Mutations in a minibinder designed against a YcfA family protein

The target is a YcfA family protein from the Terrabacteria group.

Target sequence: MSKREKLIKKMRENPKGIRFEEVDNLLVGIGFHRRQPRKGSSHYIYRMGPHKLVIKRENPVKPVYIKEAIEIIDLIEKGENLNE

Starting binder sequence: ENAMEKRRKLIIAIRNFILAIISFIIKLRRIYNRYKARGSLSEDDKEELKEIIKASIVAFEDDIDEIEEVLAQ

A model of the two together, with the target as the first chain:
């Protein structure tokens, strides 16, 4: 199981205790473009095509953001599988 | 060509704002459904609602800023 797959499994099973660096590296690695909307903002914005996610930078990242990230990752996986 | 590209950018920016609004409504509906099913909101639910609202405001402002940037060209 890859490092990416292990992190995603951890996020699904226990979204508490996920560090910002972990979810940030995951999303950028998948293809999201990260930006900070304003100087000094505590929130980061991730976009990949129609998918947009806002995550507050803190450690650990609050579970609501981790759950939203997983929902988007699942949607992306479903989109890839619709080519059947 | 440049006018066509600016128009396309504006349409996409407006679409992104609409998608952010829809996403926010869906998230609020999920919280509302928990309230209806349980008769109350837990402290975790209340914190989740607060974070959803704050993050959605950030998303709306970002989309509005993008629209303004395209219009200012």
């Amino acid at each position: 199981m890859s490092k990416r797959e292990k992190l995603i499994k951890k996020m699904r099973e226990n979204p508490k205790g996920i560090r910002f660096e972990e979810v940030d590296n995951l999303l950028v690695g998948i293809g999201f473009h990260r930006r900070q909307p304003r100087k000094g903002s505590s929130h980061y914005i991730y976009r990949m095509g129609p998918h947009k996610l806002v995550i507050k930078r803190e450690n650990p990242v609050k579970p609501v953001y981790i759950k939203e990230a997983i929902e988007i990752i699942d949607l992306i996986e479903k989109g890839e599988n619709l080519n059947e | 060509e440049n006018a066509m590209e600016k128009r396309r950018k504006l349409i996409i920016a407006i679409r992104n704002f609409i998608l952010a609004i829809i996403s926010f409504i869906i998230k609020l509906r999920r919280i509302y459904n928990r309230y209806k099913a349980r008769g109350s909101l837990s402290e975790d639910d209340k914190e989740e609602l607060k974070e959803i609202i704050k993050a959605s405001i950030v998303a709306f402002e970002d989309d509005i800023d993008e629209i303004e940037e395209v219009l200012a060209q």

All structures and effects on binding described here are a prediction model's estimates, presumably reasonable but not measured.

The first design carries Arg29Ser, at a position in the binder's first helix that makes no stable contact with the target. With this mutation, the predicted association seems to hold. Ser29 makes no stable contact either, which probably explains the indifference. The starting binder remains the parent, the best design so far, which is replaced only when a variant improves on it.

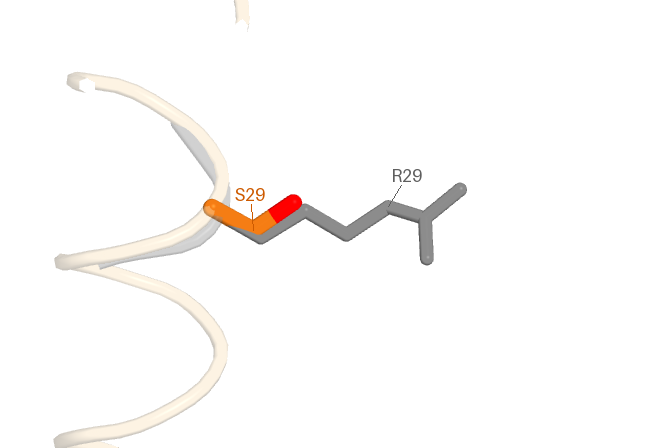
Arg29Ser, with no target residue near enough to draw; close-ups show the old side chain in gray, the new one in orange and target residues in blue. Dashes in these pictures mark polar contacts in a single prediction; the text goes by what most predictions agree on, which may be fewer bonds.

The second design combines Asn16Glu, Arg30Phe, Val58Ser and Asp65Phe. In the first helix, Asn16 grazes target Arg47 and Arg30 forms a salt bridge with target Glu71. In the second helix, Val58 rests against target Pro37, His43, Ile45 and Val54, and Asp65 pairs with target Arg38. With these mutations in place, the target is predicted to be engaged far worse than by the parent. No reliable binding arrangement emerges. Removing a nonpolar contact and two charge pairings is a plausible cause, but their effects cannot be separated.

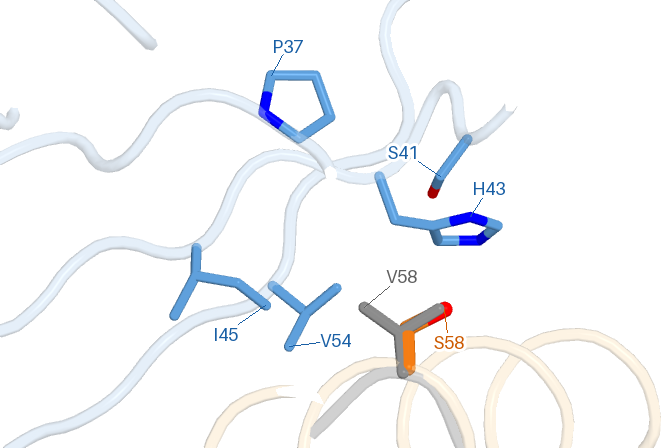
Val58Ser with target Pro37, Ser41, His43, Ile45 and Val54.

The third design carries Arg30Tyr, Glu48Phe, Glu61Tyr and Asp63Lys. In the parent, Arg30 pairs with target Glu71, Glu48 lies against target Val64, Glu61 just reaches target Arg38, and Asp63 bridges target Arg47 and Lys52. The verdict on predicted binding is that it worsens greatly. The binder cannot be placed with confidence. A lysine at position 63 would face two positive target residues and may be repelled, although the new aromatic rings could also contribute.

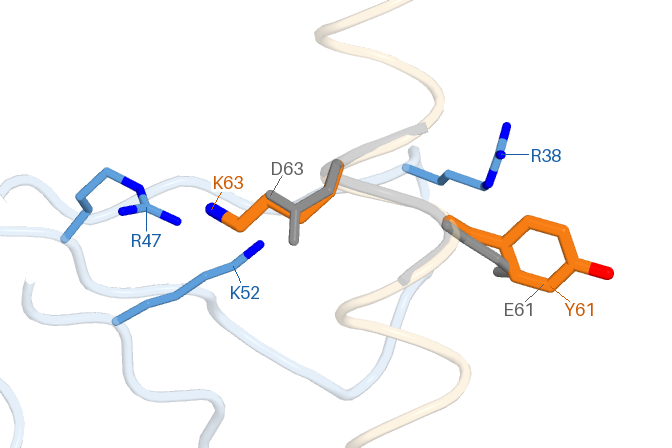
Asp63Lys and Glu61Tyr, overlaid on the parent's pose, with target Arg38, Arg47 and Lys52.

Ala3Pro alters the beginning of the binder's first helix, where the alanine has no lasting target contact. With Ala3Pro, the modelled association appears unchanged. The proline is likewise uninvolved, and is probably tolerated because proline disturbs a helix least in its first turn.

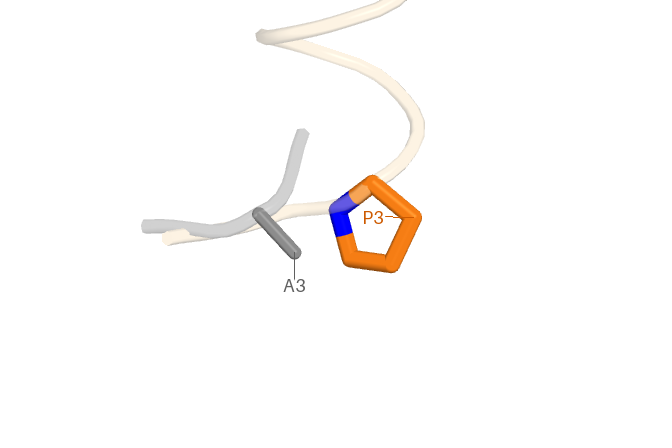
Ala3Pro, with no target residue near enough to draw.

The fifth design combines Asn33Lys, Glu47Asp, Glu51His and Ala59Ser. Asn33 has no stable target partner, while Glu47 and Glu51 both pair with target Lys62. Glu51 also packs against target Lys62, Val64 and Tyr65, hydrogen bonding to the tyrosine, and Ala59 has a backbone hydrogen bond with target Lys52. With these mutations in place, the target is predicted to be engaged about as well as by the parent. Both salt bridges to target Lys62 disappear, but His51 still lies against target Lys62 and Tyr65 and keeps the hydrogen bond. Ser59 adds a hydrogen bond to target Lys52, and Lys33 stays free. Either the lost bridges matter little or the new bond offsets them.

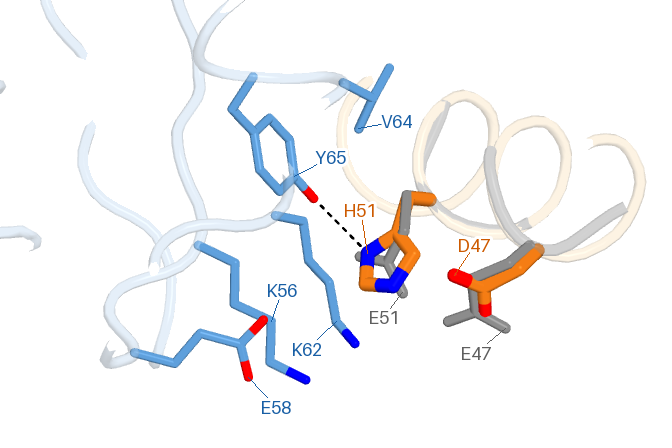
Glu51His and Glu47Asp with target Lys56, Glu58, Lys62, Val64 and Tyr65.

Asn16Asp puts a negative charge where the asparagine only brushes target Arg47. The computed verdict on binding is steady. Asp16 forms a salt bridge with that arginine, and binder Glu61 gains one with target Arg38. These pairs bring no evident benefit, perhaps because charged groups give up favorable contacts with water to form them. The mutation is not kept.

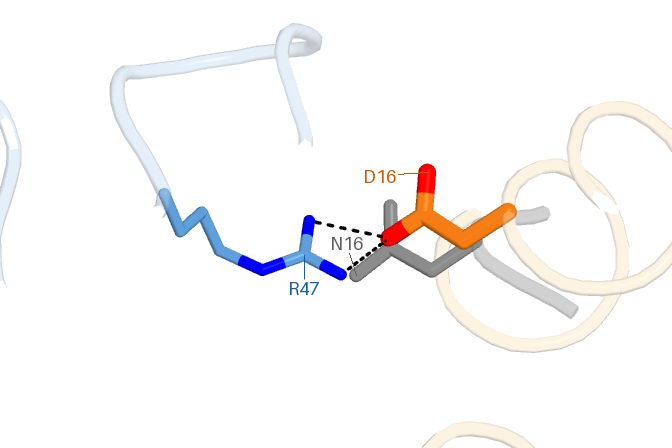
Asn16Asp with target Arg47.

Glu48Ile replaces a second-helix glutamate that leans on target Val64. With Glu48Ile, the predicted association seems to hold. Isoleucine touches the same valine, and binder Glu61 again pairs with target Arg38. The carbon portion of glutamate may already provide all the packing this spot rewards.

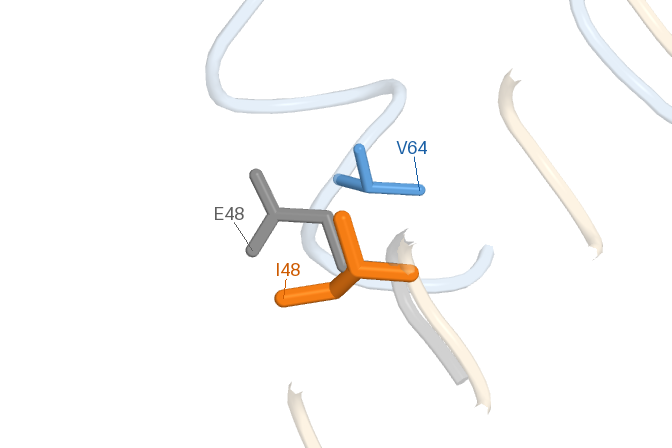
Glu48Ile with target Val64.

Ala55Gly removes a second-helix methyl group that sits against target Val54 and Tyr65. With glycine in place, the target is expected to be engaged worse than by the parent. Gly55 makes only glancing contact with target His43, Val54 and Tyr65. The methyl probably fills a small nonpolar space, and glycine may also loosen the helix.

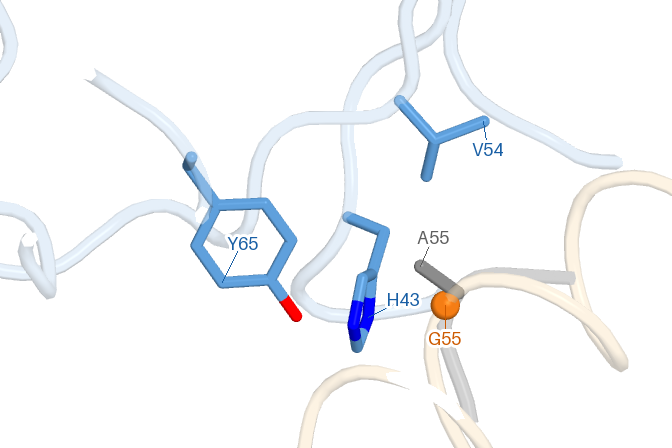
Ala55Gly with target His43, Val54 and Tyr65.

Glu47Asp, now on its own, shortens a binder side chain that pairs with target Lys62. The verdict is that predicted binding stays about level. Asp47 has no stable target contact, so this salt bridge appears dispensable, in agreement with the fifth design.

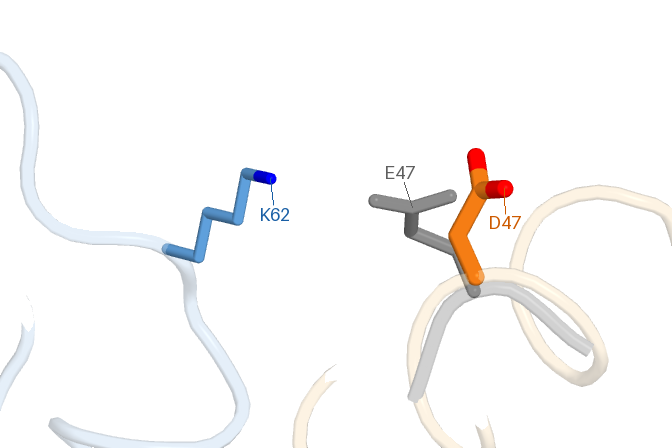
Glu47Asp with target Lys62.

The tenth design carries Lys27His, Glu47Tyr, Glu48Val and Asp63Asn. Lys27, in the first helix, packs and pairs with target Glu68. Glu47 pairs with target Lys62, Glu48 touches target Val64, and Asp63 bridges target Arg47 and Lys52. With these mutations, the modelled association seems to deteriorate sharply. His27, Tyr47 and Val48 touch the same partners without salt bridges, and Asn63 makes only a hydrogen bond to target Lys52. Binder Glu51 stops packing against target Lys62, while Glu61 gains a bridge to target Arg38. Since positions 47 and 48 tolerate other single changes, the lost charges at 27 and 63 are the likelier causes, though neither is isolated.

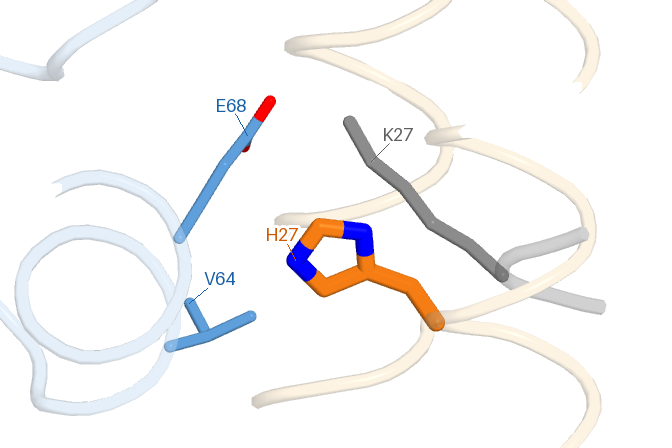
Lys27His with target Val64 and Glu68.

Ala59Met lengthens a second-helix residue whose only contact is a backbone hydrogen bond with target Lys52. With methionine in place, the target is predicted to be engaged better than by the parent. In place of that bond, Met59 lies along the target strand formed by Lys52, Leu53 and Val54. Its flexible, nonpolar side chain probably covers surface that alanine and serine cannot reach. This design becomes the parent.

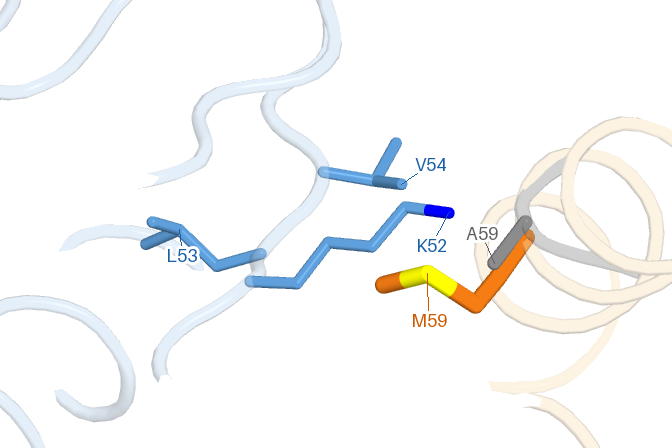
Ala59Met with target Lys52, Leu53 and Val54.

The twelfth design adds Glu1Met, Asn16Asp, Arg38Asn and Glu69Lys. Of these binder residues, Asn16 lightly touches target Arg47 and the others have no stable target contact. The computed verdict is improved binding. Asp16 pairs with target Arg47, although binder Arg15 now sits near that like charge, and the other new residues remain out of contact. Because Asn16Asp alone is neutral in the starting binder, the contacts do not explain the gain. All four mutations are carried forward with Met59 as the new parent.

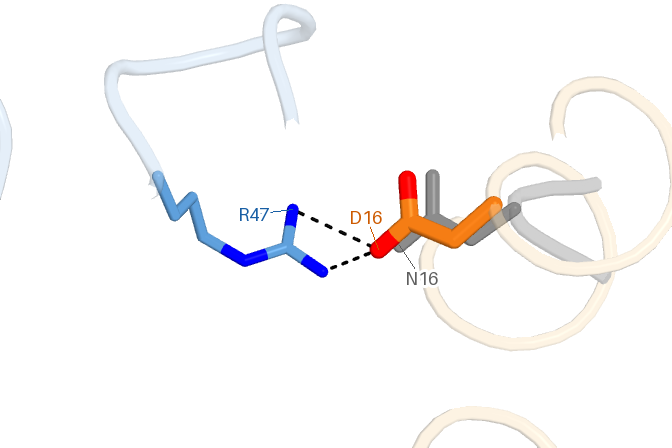
Asn16Asp in the twelfth design, with target Arg47.

The thirteenth design combines Ser23Asp, Glu51Gln, Glu61Tyr and Asp62His. Ser23, in the first helix, grazes target Glu68, Glu51 engages target Lys62 and Tyr65, and Glu61 pairs with target Arg38. Asp62 bridges target Arg35 and Lys52 while resting on target Ile45. With these mutations, the predicted association seems to deteriorate greatly. Asp23 faces the like charge of target Glu68, and binder Lys69 comes near target Arg35. Gln51 keeps its packing and hydrogen bond, Tyr61 loses contact, and His62 merely lies against target Arg35 and Ile45. Lost salt bridges at 51, 61 and 62, together with new repulsion, probably spoil the charge match.

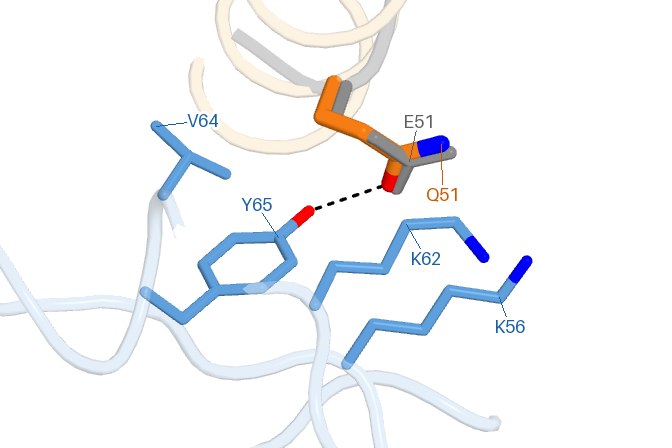
Glu51Gln with target Lys56, Lys62, Val64 and Tyr65.

The fourteenth design carries Glu51Ile, Ala55Val, Met59Ile and Glu61Ala, all in the second helix. Glu51 makes polar bonds to target Lys62 and Tyr65, Ala55 meets target Val54 and Tyr65, Met59 covers target Lys52 through Val54, and Glu61 pairs with target Arg38. With these in place, modelled engagement of the target is far worse than by the parent. Ile51 packs without polar bonds, Val55 keeps its partners, Ile59 reaches only target Val54, and Ala61 loses contact. Binder Ile52 and Val58 also lose their packing against target Val64 and Val54, respectively, suggesting that the branched side chains keep the helix from seating closely.

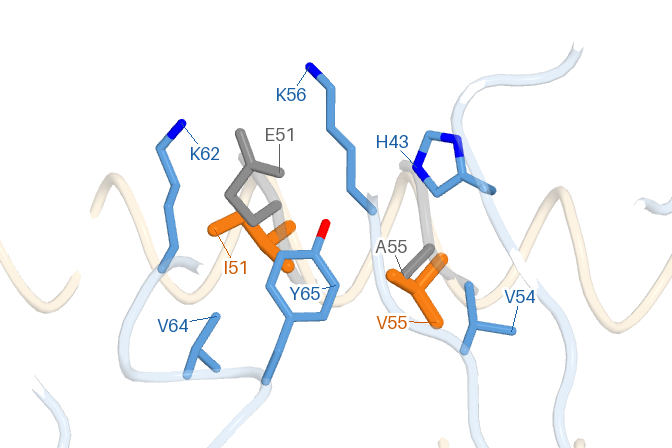
Glu51Ile and Ala55Val with target His43, Val54, Lys56, Lys62, Val64 and Tyr65.

The fifteenth design combines Arg30Ile, Ala55Phe, Asp62Tyr and Asp63Glu. In the parent, Arg30 pairs with target Glu71, Ala55 meets target Val54 and Tyr65, Asp62 bridges target Arg35 and Lys52, and Asp63 shares that lysine. The verdict on predicted binding is a large decline. Ile30 loses contact, Phe55 extends to target Glu68, and Glu63 keeps its bridge. Tyr62 trades its salt bridges for packing and a hydrogen bond to target Arg47. Among other shifts, binder Asp16 switches from target Arg47 to Lys52, and binder Ile52 leaves target Val64. The bulky rings may displace the binder while failing to replace the lost charge pairs.

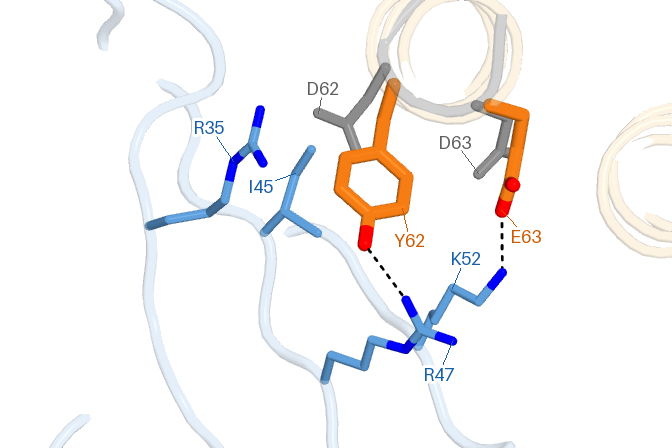
Asp62Tyr and Asp63Glu with target Arg35, Ile45, Arg47 and Lys52.

Ile52Val trims a second-helix residue that rests on target Val64. With Ile52Val, the computed association seems to hold, and the parent is retained. Val52 scarcely reaches the target valine, and binder Glu51 comes near the like charge of target Glu58. Close packing here appears to contribute little.

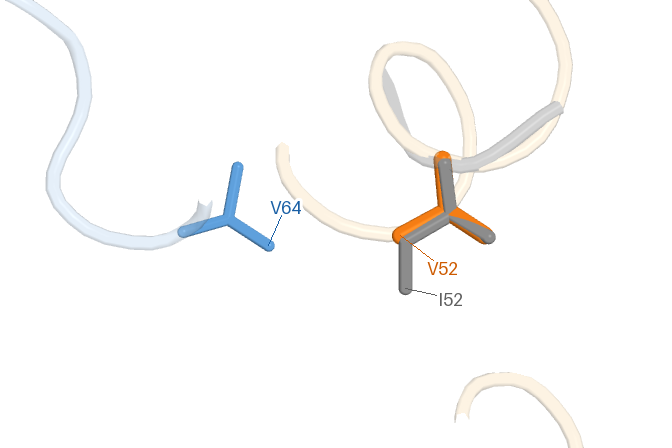
Ile52Val with target Val64.

Ile57Gly removes a second-helix side chain with no stable target contact. With glycine in place, the target is predicted to be engaged far worse than by the parent. Gly57 makes no contact either, but binder Ala55 loses its packing against target Tyr65, as does Val58 against target Val54. A new bridge from Asp62 to target Arg47 does not compensate. Ile57 probably supports the binder's own fold, holding its neighbors in position.

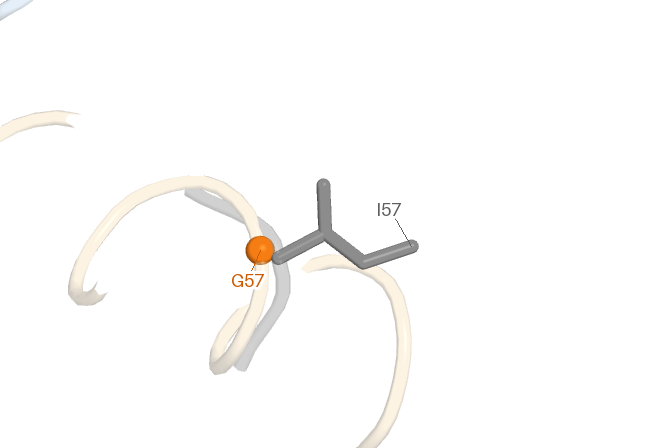
Ile57Gly, with no target residue near enough to draw.

The eighteenth design carries Arg15His, Arg30Thr, Asp62Glu and Asp63Glu. Arg15 lies near target Arg47, Arg30 pairs with target Glu71, and both aspartates pair with target Lys52, with Asp62 also bridging to target Arg35. The computed verdict is much weaker binding. His15 and Thr30 make no stable contact. Glu62 keeps target Arg35 and Ile45 but loses Lys52, which now pairs with binder Glu63 and Asp16. The loss of Arg30, the extra length of the acids, or both may be responsible.

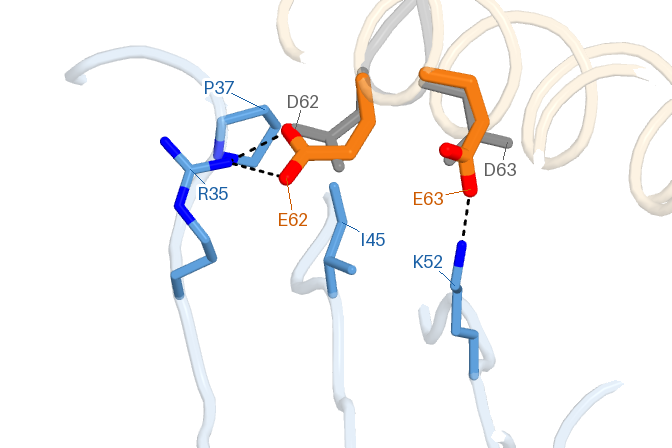
Asp62Glu and Asp63Glu with target Arg35, Pro37, Ile45 and Lys52.

The best design overall is the twelfth, which differs from the start by Glu1Met, Asn16Asp, Arg38Asn, Ala59Met and Glu69Lys. It is predicted to bind far better than the starting binder, and its interface is modelled with confidence.

Final binder sequence: MNAMEKRRKLIIAIRDFILAIISFIIKLRRIYNRYKANGSLSEDDKEELKEIIKASIVMFEDDIDEIEKVLAQ

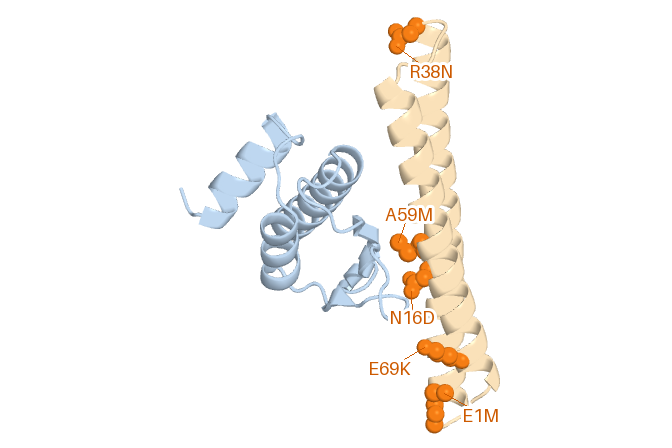
The whole final complex, with the target in pale blue, the binder in pale orange and side chains that differ from the start as orange spheres.

The predictions favor a binder whose second helix lays a nonpolar patch over target Val54 and its neighbors: a small alanine at 55, valine at 58 and a long, flexible methionine at 59, probably supported by Ile57. Single mutations back the choices at 55, 57 and 59, whereas Val58 changes only in combination. Around this patch they favor complementary charges, with Asp16, Glu61, Asp62 and Asp63 facing the target's Arg35, Arg38, Arg47 and Lys52, and with Lys27 and Arg30 facing target Glu68 and Glu71. The individual worth of these pairs is less certain, but every design that alters binder position 30, 62 or 63, always alongside other mutations, fares far worse.

Binder positions 47, 48, 51 and 52, near target Lys62 and Val64, are more permissive, although 51 may benefit from a side chain that hydrogen bonds to target Tyr65. The predictions argue against glycine at 55 or 57, and against combinations that enlarge residue 55, strip several salt bridges or set like charges face to face.